# A nanobody against ribosomal protein uL23

A charged glutamate sits on a helix beside a patch of leucine, methionine and phenylalanine side chains. This site belongs to the target, large ribosomal subunit protein uL23 from Thermoprotei, and the binder is a nanobody. All structures and binding outcomes here are computed, not measured.

Target sequence: MSVIRRFVLTEKALMLAEKENKITIIVDRSATKGVIKEQVEKLYGVKVEKVNTLITSRGEKKAIVKLAKENNAFDLLSRLGLL

Starting binder sequence: EVQLVESGGGLVQPGGSLRLSCAASDYTGVFDIMGWYRQAPGKGREFVAAIFSSGSTFYADSVKGRFTISRDNSKNTVYLQMNSLRAEDTAVYYCAAADRDASGFDYWGQGTQVTVSS

Predicted structure:
């Protein structure tokens, strides 16, 4: 279905979720910020404020996705059974 | 092969306490993260608490202030101190662990039953 491959659940990623309302995901290299925003909103029923992307040293595209204030990133991860 | 084995479950009255332990076997490293999940009958698995090898902890809102997670990295063991137990805490508690860069937990225990009943 989606360009979203997996969630990143490192210590830093969980701190971002708790402190800055951001989730961290690995996405297809070809995914644009707009597509990532659309799919996160559609799949998880949230509103996205901002998407930042970078390419990791392993060649994967990582997206740091800030959710709108009416959504809680840590609660989202917990509801999804991710942590 | 790596095995996680939980212990310490049992029957306890409301307001009581239990301490769960989970030890890993056949693993020579230190897990990046260890944690506890629970599943009540007829419900989905629910996050309870997690602890990183650094000591950083995270808790579900429903258990904050009542449960404390800790770990002993030298023994690859994680603990859950459960105080002020309530009937809603009744569940099978599962230990979980993952290596660095995990997108979820790689290893799961078989579960230990915790029952809170008068």
């Amino acid at each position: 279905m989606s360009v979203i491959r997996r969630f990143v659940l490192t210590e830093k990623a969980l701190m971002l979720a708790e402190k800055e309302n951001k989730i961290t995901i690995i996405v297809d290299r070809s995914a644009t910020k707009g597509v990532i925003k659309e799919q996160v909103e559609k799949l998880y029923g949230v509103k996205v404020e901002k998407v930042n992307t970078l390419i990791t040293s392993r060649g994967e595209k990582k997206a740091i996705v800030k959710l709108a204030k009416e959504n809680n990133a840590f609660d989202l991860l917990s509801r999804l059974g991710l942590l | 092969e790596v095995q996680l084995v939980e212990s310490g479950g049992g029957l306890v009255q409301p307001g009581g306490s239990l301490r769960l332990s989970c030890a890993a076997s056949d693993y020579t490293g230190v897990f990046d993260i260890m944690g506890w999940y629970r599943q009540a009958p007829g419900k989905g698995r629910e996050f309870v608490a997690a602890i990183f090898s650094s000591g950083s902890t995270f808790y579900a809102d429903s258990v904050k202030g009542r449960f404390t997670i800790s770990r002993d990295n030298s023994k690859n063991t994680v603990y859950l101190q459960m105080n002020s137990l309530r009937a809603e805490d009744t569940a099978v508690y599962y230990c979980a662990a993952a290596d660095r860069d995990a997108s979820g937990f790689d290893y799961w225990g078989q579960g230990t039953q915790v029952t809170v009943s008068s």

Numbering runs sequentially along each chain and follows no antibody scheme. Every change is made in the binder, and each round builds on the best design so far.

In the starting model, the binder's CDR2 loop lays Phe52 against the target's Thr10, Glu11 and Leu14, and Phe58 against Leu14, Met15, Glu18 and Phe74. Binder Ser54 and Ser56 hydrogen-bond to Glu11. Framework Tyr37 and Phe47, with Phe105 of CDR3, meet the target's terminal Leu83.

## CDR1 and CDR3 near the target's Thr10

Q: Would the p.Asp32Tyr + p.Gly104Arg variant be predicted to bind less well than the starting design?

A: No, it is predicted to bind better, and both changes are kept. In CDR1, Asp32 has no lasting contact, whereas Tyr32 rests against the target's Thr10 and hydrogen-bonds to the Glu11 backbone. In CDR3, Gly104 grazes the target's Leu9, and Arg104 finds no stable partner. The tyrosine's reach may explain the gain, but neither change is tested alone.

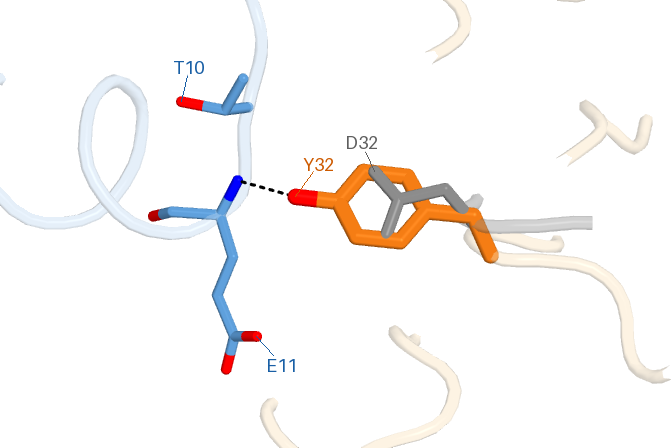
The p.Asp32Tyr change near Thr10 and Glu11, with the old side chain gray, the new one orange and target residues blue. Dashes in these pictures mark polar contacts in a single prediction; a bond that most other predictions lack is treated as absent in the text.

Q: Does p.Tyr32His + p.Phe105Tyr render the binder less effective in the model?

A: No, it is predicted to be more effective, and both changes carry forward. His32 only brushes the target's Glu11, neither ring at 105 holds a contact, and binder Phe52 leaves Thr10. However, CDR3 settles onto the target's Leu9: Asp101 and Ser103 lie against it, and Ala102 forms a backbone-to-backbone hydrogen bond with it. The benefit may therefore be indirect.

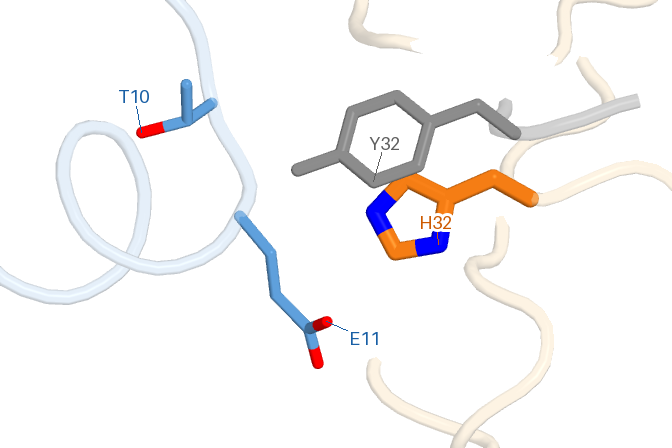
The p.Tyr32His change beside target Thr10 and Glu11.

## The helical face and the adjoining loop

Q: Suppose p.Phe52Ser were introduced. What would happen to predicted binding?

A: It would probably weaken greatly, so Phe52 stays. Its ring covers the target's Glu11 and Leu14, while the serine variant cannot be placed reliably on the target. A small polar side chain presumably leaves that surface uncovered.

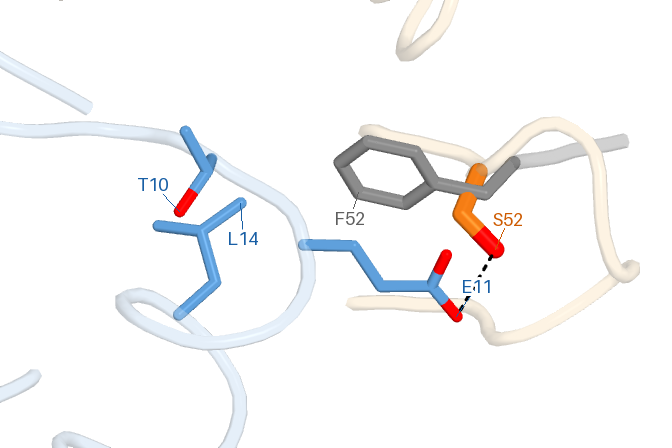
The p.Phe52Ser change with target Thr10, Glu11 and Leu14.

Q: Is the binder predicted to bind better with p.Phe52Val + p.Ser103Gly?

A: No, it is predicted to be far worse, and the pair is dropped. No trustworthy arrangement of the complex emerges. Valine is hydrophobic but probably too short to replace the ring on the target's Glu11 and Leu14. Glycine also removes the side chain that meets Leu9, so either change could contribute.

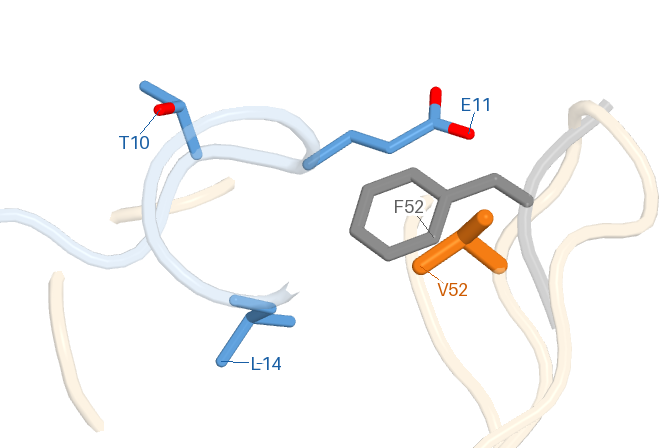
The p.Phe52Val change with target Thr10, Glu11 and Leu14.

Q: How does the modelled binding of p.Asp101Pro + p.Ser103Gly compare with the best design so far?

A: It is predicted to be weaker, and neither change is kept. Pro101 loses the target's Leu9, Gly103 merely skims Leu9 and Leu82, and binder Ala102 loses its backbone hydrogen bond. Proline restricts a backbone and glycine loosens it, which may unsettle CDR3. A new hydrogen bond from binder Tyr37 to the Leu83 backbone apparently does not compensate.

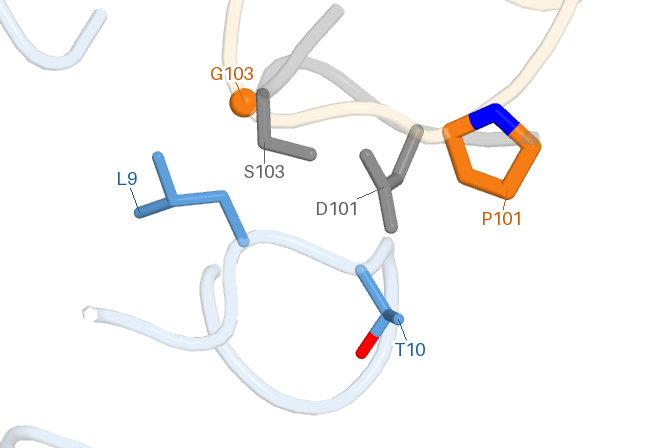
The p.Asp101Pro + p.Ser103Gly changes near target Leu9 and Thr10.

Q: Does p.Phe58Trp + p.Ala102Val sacrifice predicted binding strength?

A: Yes, a great deal of predicted strength is lost, and the pair is discarded. The variant's position on the target is uncertain. Tryptophan may fit poorly among the target's Leu14, Met15, Glu18 and Phe74, and branched valine could disturb the backbone bond to Leu9. This round cannot separate the two.

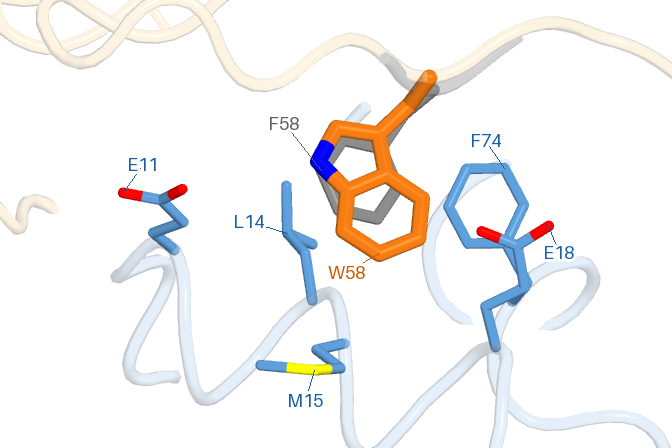
The p.Phe58Trp change among target Glu11, Leu14, Met15, Glu18 and Phe74.

Q: Would the p.Ser56Thr variant be expected to bind less well than the best design so far?

A: No, it is expected to bind about as well, and Ser56 is retained. Both side chains touch the target's Glu11 and hydrogen-bond to it. Threonine preserves the hydroxyl, and its extra methyl group seems to matter little.

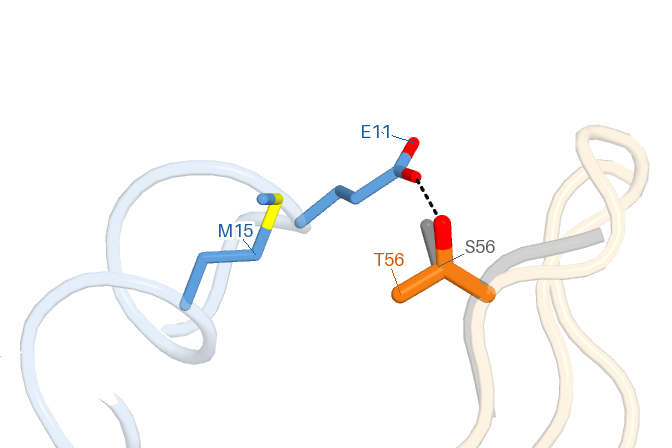
The p.Ser56Thr change beside target Glu11 and Met15.

Q: Does p.Ser54Asn + p.Phe58Leu make the binder less effective, as computed?

A: Yes, it is predicted to be far less effective, and both changes are set aside. The model finds no dependable binding position. Asparagine is longer than serine and may misplace the hydrogen bond to the target's Glu11, while leucine lacks the flat ring that spans Leu14, Met15, Glu18 and Phe74. Either could be responsible.

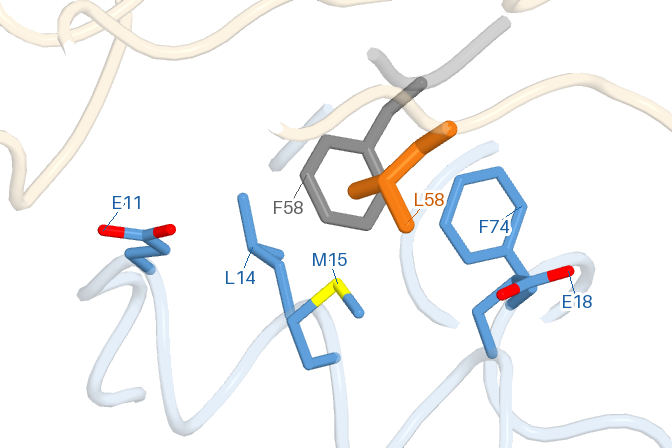
The p.Phe58Leu change among target Glu11, Leu14, Met15, Glu18 and Phe74.

Q: Suppose the binder carried p.Phe52Arg + p.Phe58Trp. What would happen to its modelled binding?

A: It would probably weaken sharply, so both phenylalanines remain. The two rings flanking the target's Leu14 are replaced at once, and no convincing complex results. Arginine could in principle pair with Glu11, but its charged tip is a poor partner for a leucine.

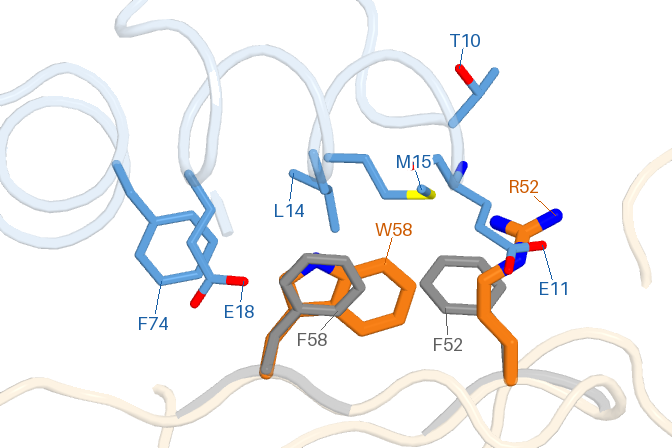
The p.Phe52Arg + p.Phe58Trp variant laid onto the earlier design's pose, with target Thr10, Glu11, Leu14, Met15, Glu18 and Phe74.

## CDR3 and CDR2 around the target's Leu9 and Glu11

Q: Does the model favor binding with p.Asp101Tyr + p.Ser103Asp?

A: No, predicted binding is worse, and the pair is not adopted. Tyr101 still lies against the target's Leu9 and adds a hydrogen bond to the Leu82 backbone, but Asp103 keeps only a glancing contact with Leu9. A charge beside that leucine may cost more than the new bond gains.

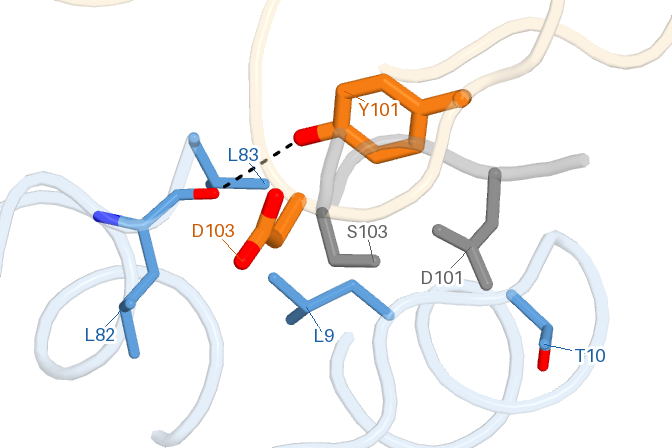
The p.Asp101Tyr + p.Ser103Asp changes near target Leu9, Thr10, Leu82 and Leu83.

Q: Describe the predicted binding of p.Asp101Gly + p.Ser103Thr relative to the best design so far.

A: It is predicted to be weaker, so neither change stays. Gly101 gives up the target's Leu9, Thr103 only grazes Arg6, Phe7, Leu9 and Leu82, and binder Ala102 loses its backbone bond. Binder Tyr37 gains a hydrogen bond to the Leu83 backbone and Tyr105 leans on Leu83, but these seem a poor exchange for the hold on Leu9.

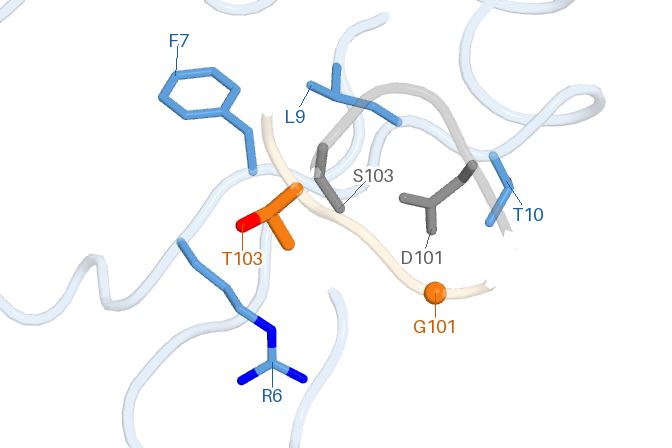
The p.Asp101Gly + p.Ser103Thr changes near target Arg6, Phe7, Leu9 and Thr10.

Q: Does p.Phe58His + p.Asp101Asn give up computed binding strength?

A: Yes, the predicted loss is large, and the pair is rejected. The variant cannot be positioned with confidence. Histidine offers a smaller, more polar ring to the target's Leu14, Met15 and Phe74, which plausibly weakens the packing. Asparagine removes a charge beside Leu9, and its share of the loss is unknown.

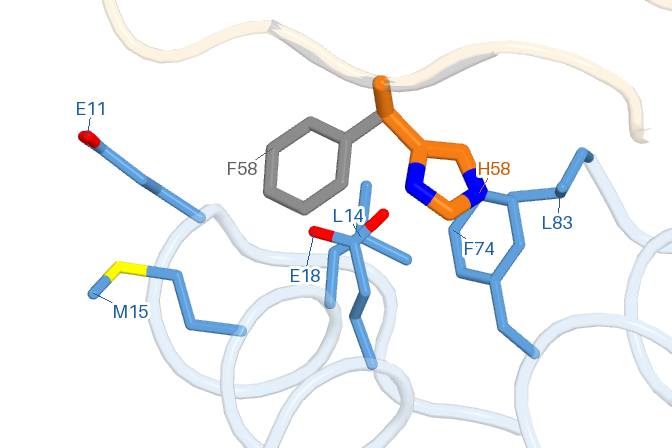
The p.Phe58His change, with the variant laid onto the earlier design's pose, near target Glu11, Leu14, Met15, Glu18, Phe74 and Leu83.

Q: Would p.Ser54Met + p.Asp101Gln be predicted to bind less well than the best design so far?

A: Yes, far less well in the prediction, and both changes are dropped. No reliable placement is found. Methionine cannot supply the hydroxyl that bonds to the target's Glu11, and glutamine lengthens the side chain against Leu9. Both pairs that replace Ser54 fare badly, though neither isolates it.

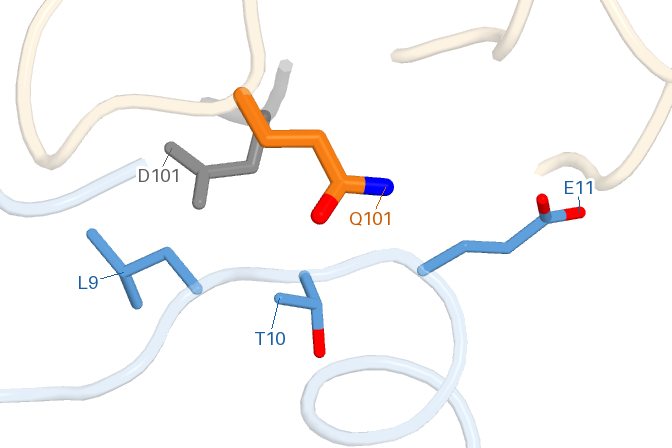
The p.Asp101Gln change near target Leu9, Thr10 and Glu11.

Q: Is the binder predicted to be less effective with p.Phe52Ile + p.Thr57Asp?

A: Yes, it is predicted to be much less effective, and the pair goes no further. The modelled complex is too uncertain to read. Isoleucine, like the other replacements at 52, lacks an aromatic face for the target's Glu11 and Leu14. Binder Thr57 lightly touches Glu18, so aspartate there might also add repulsion.

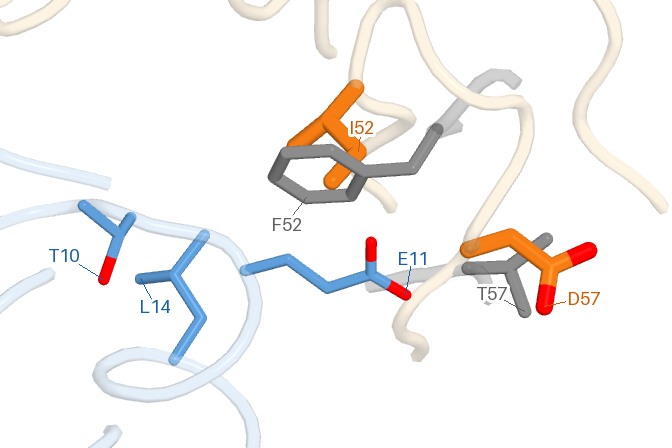
The p.Phe52Ile + p.Thr57Asp changes, with target Thr10, Glu11 and Leu14.

## The three CDRs across the site

Q: Suppose p.Ile33Arg were introduced. What would the model expect of binding?

A: It would likely improve, and Arg33 is kept. Ile33 in CDR1 has no persistent contact, but the long arginine reaches the target's Leu9 backbone with a hydrogen bond. Binder Asp101 trades its packing on Leu9 for a hydrogen bond to the Glu11 backbone. Ala102 loses its bond to Leu9 and Ser56 its packing on Glu11, so the new backbone bonds appear to outweigh these losses.

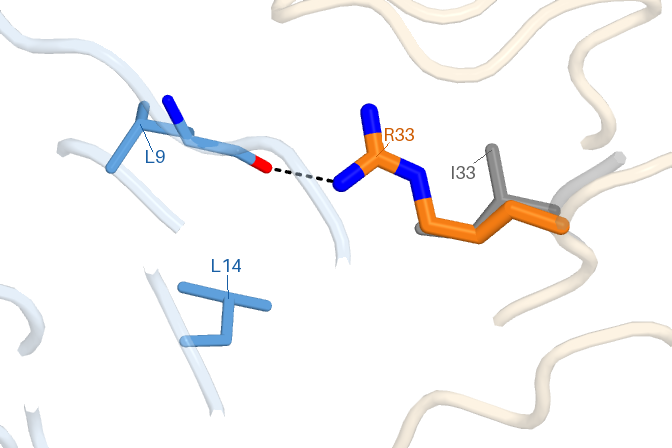
The p.Ile33Arg change near target Leu9 and Leu14.

Q: Is binding predicted to be better with p.His32Tyr?

A: No, it is predicted to be worse, so His32 stays. Tyrosine hydrogen-bonds to the target's Glu11 backbone, which histidine does not, and binder Phe52 and Ser56 regain packing on Thr10 and Glu11, respectively. Yet binder Asp101 loses its own bond to that backbone. The two residues may compete, with Asp101 the better partner in this design.

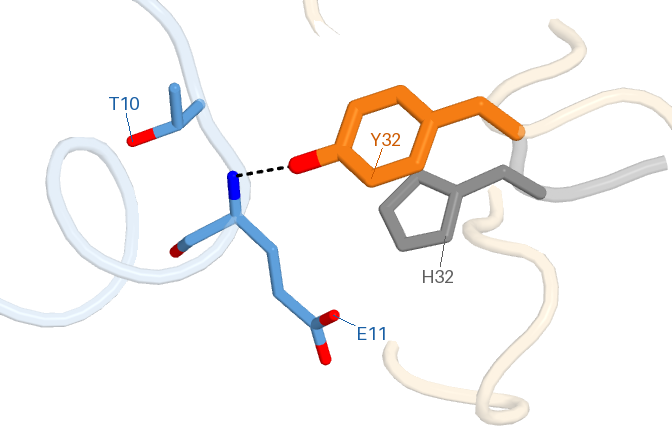
The p.His32Tyr change beside target Thr10 and Glu11.

Q: How does p.Phe58Trp alone compare with the best design so far in modelled binding?

A: It is predicted to bind far more weakly, and Phe58 remains. Trp58 touches the same target residues, Leu14, Met15, Glu18 and Phe74. Binder Phe52 gains Thr10, while Asp101 loses its bond to the Glu11 backbone. The larger ring may shift the binder, but these contacts do not fully explain so large a drop.

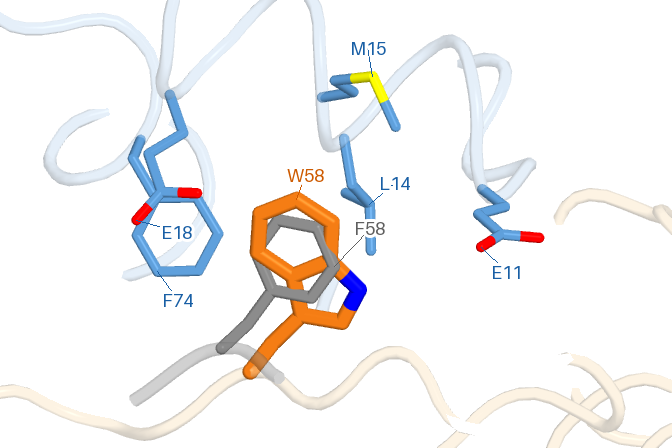
The p.Phe58Trp change against target Glu11, Leu14, Met15, Glu18 and Phe74.

Q: Does p.Tyr105Gly sacrifice predicted binding strength?

A: No, predicted strength improves, and Gly105 is kept. Neither residue holds a contact with the target. However, binder Arg104 now lies against the target's Leu83 and hydrogen-bonds to the backbones of Gly81 and Leu83, while Ser103 leaves Leu9. Removing the ring probably gives CDR3 the room or flexibility to bring the arginine in.

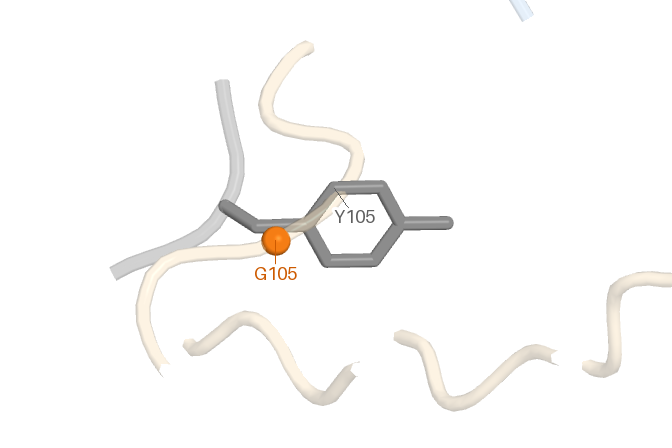
The p.Tyr105Gly change, with no target residue close enough to be drawn.

## The complete interface

The best design overall carries p.Asp32His + p.Ile33Arg + p.Gly104Arg + p.Phe105Gly. It is predicted to bind far better than the starting design, with a confidently modelled interface.

Final binder sequence: EVQLVESGGGLVQPGGSLRLSCAASDYTGVFHRMGWYRQAPGKGREFVAAIFSSGSTFYADSVKGRFTISRDNSKNTVYLQMNSLRAEDTAVYYCAAADRDASRGDYWGQGTQVTVSS

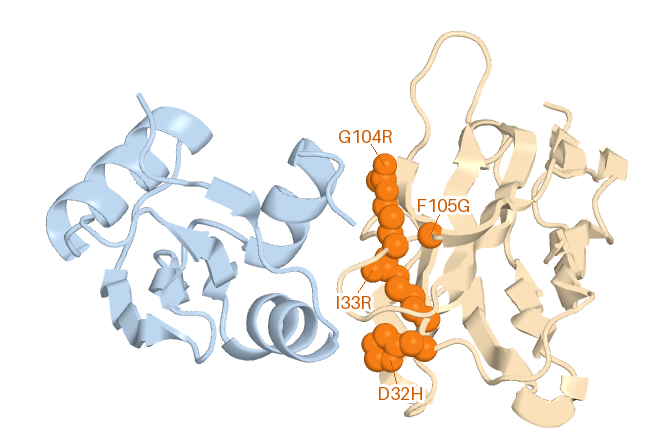
The final complex, with the target pale blue, the binder pale orange and side chains that differ from the start as orange spheres.

On the target's helical face, the predictions favor phenylalanine at binder positions 52 and 58, covering Glu11, Leu14, Met15, Glu18 and Phe74. They also favor small hydroxyl side chains for Glu11: serine at 54, and serine or threonine at 56.

At the target's C terminus, they favor framework Tyr37 and Phe47 against Leu83, with Arg104 bonding to the exposed backbone and a glycine beside it at 105. Binder Asp101 and Ala102 rest on the target's Thr10, and Asp101 bonds to the Glu11 backbone. In CDR1, histidine is preferred to tyrosine at 32, and arginine to isoleucine at 33, although the Arg33 bond to Leu9 is not evident in the final model.

The predictions argue against replacing either CDR2 phenylalanine, even with a larger aromatic ring at 58. They also caution against replacing Ser54 or Asp101, though that evidence comes only from paired changes.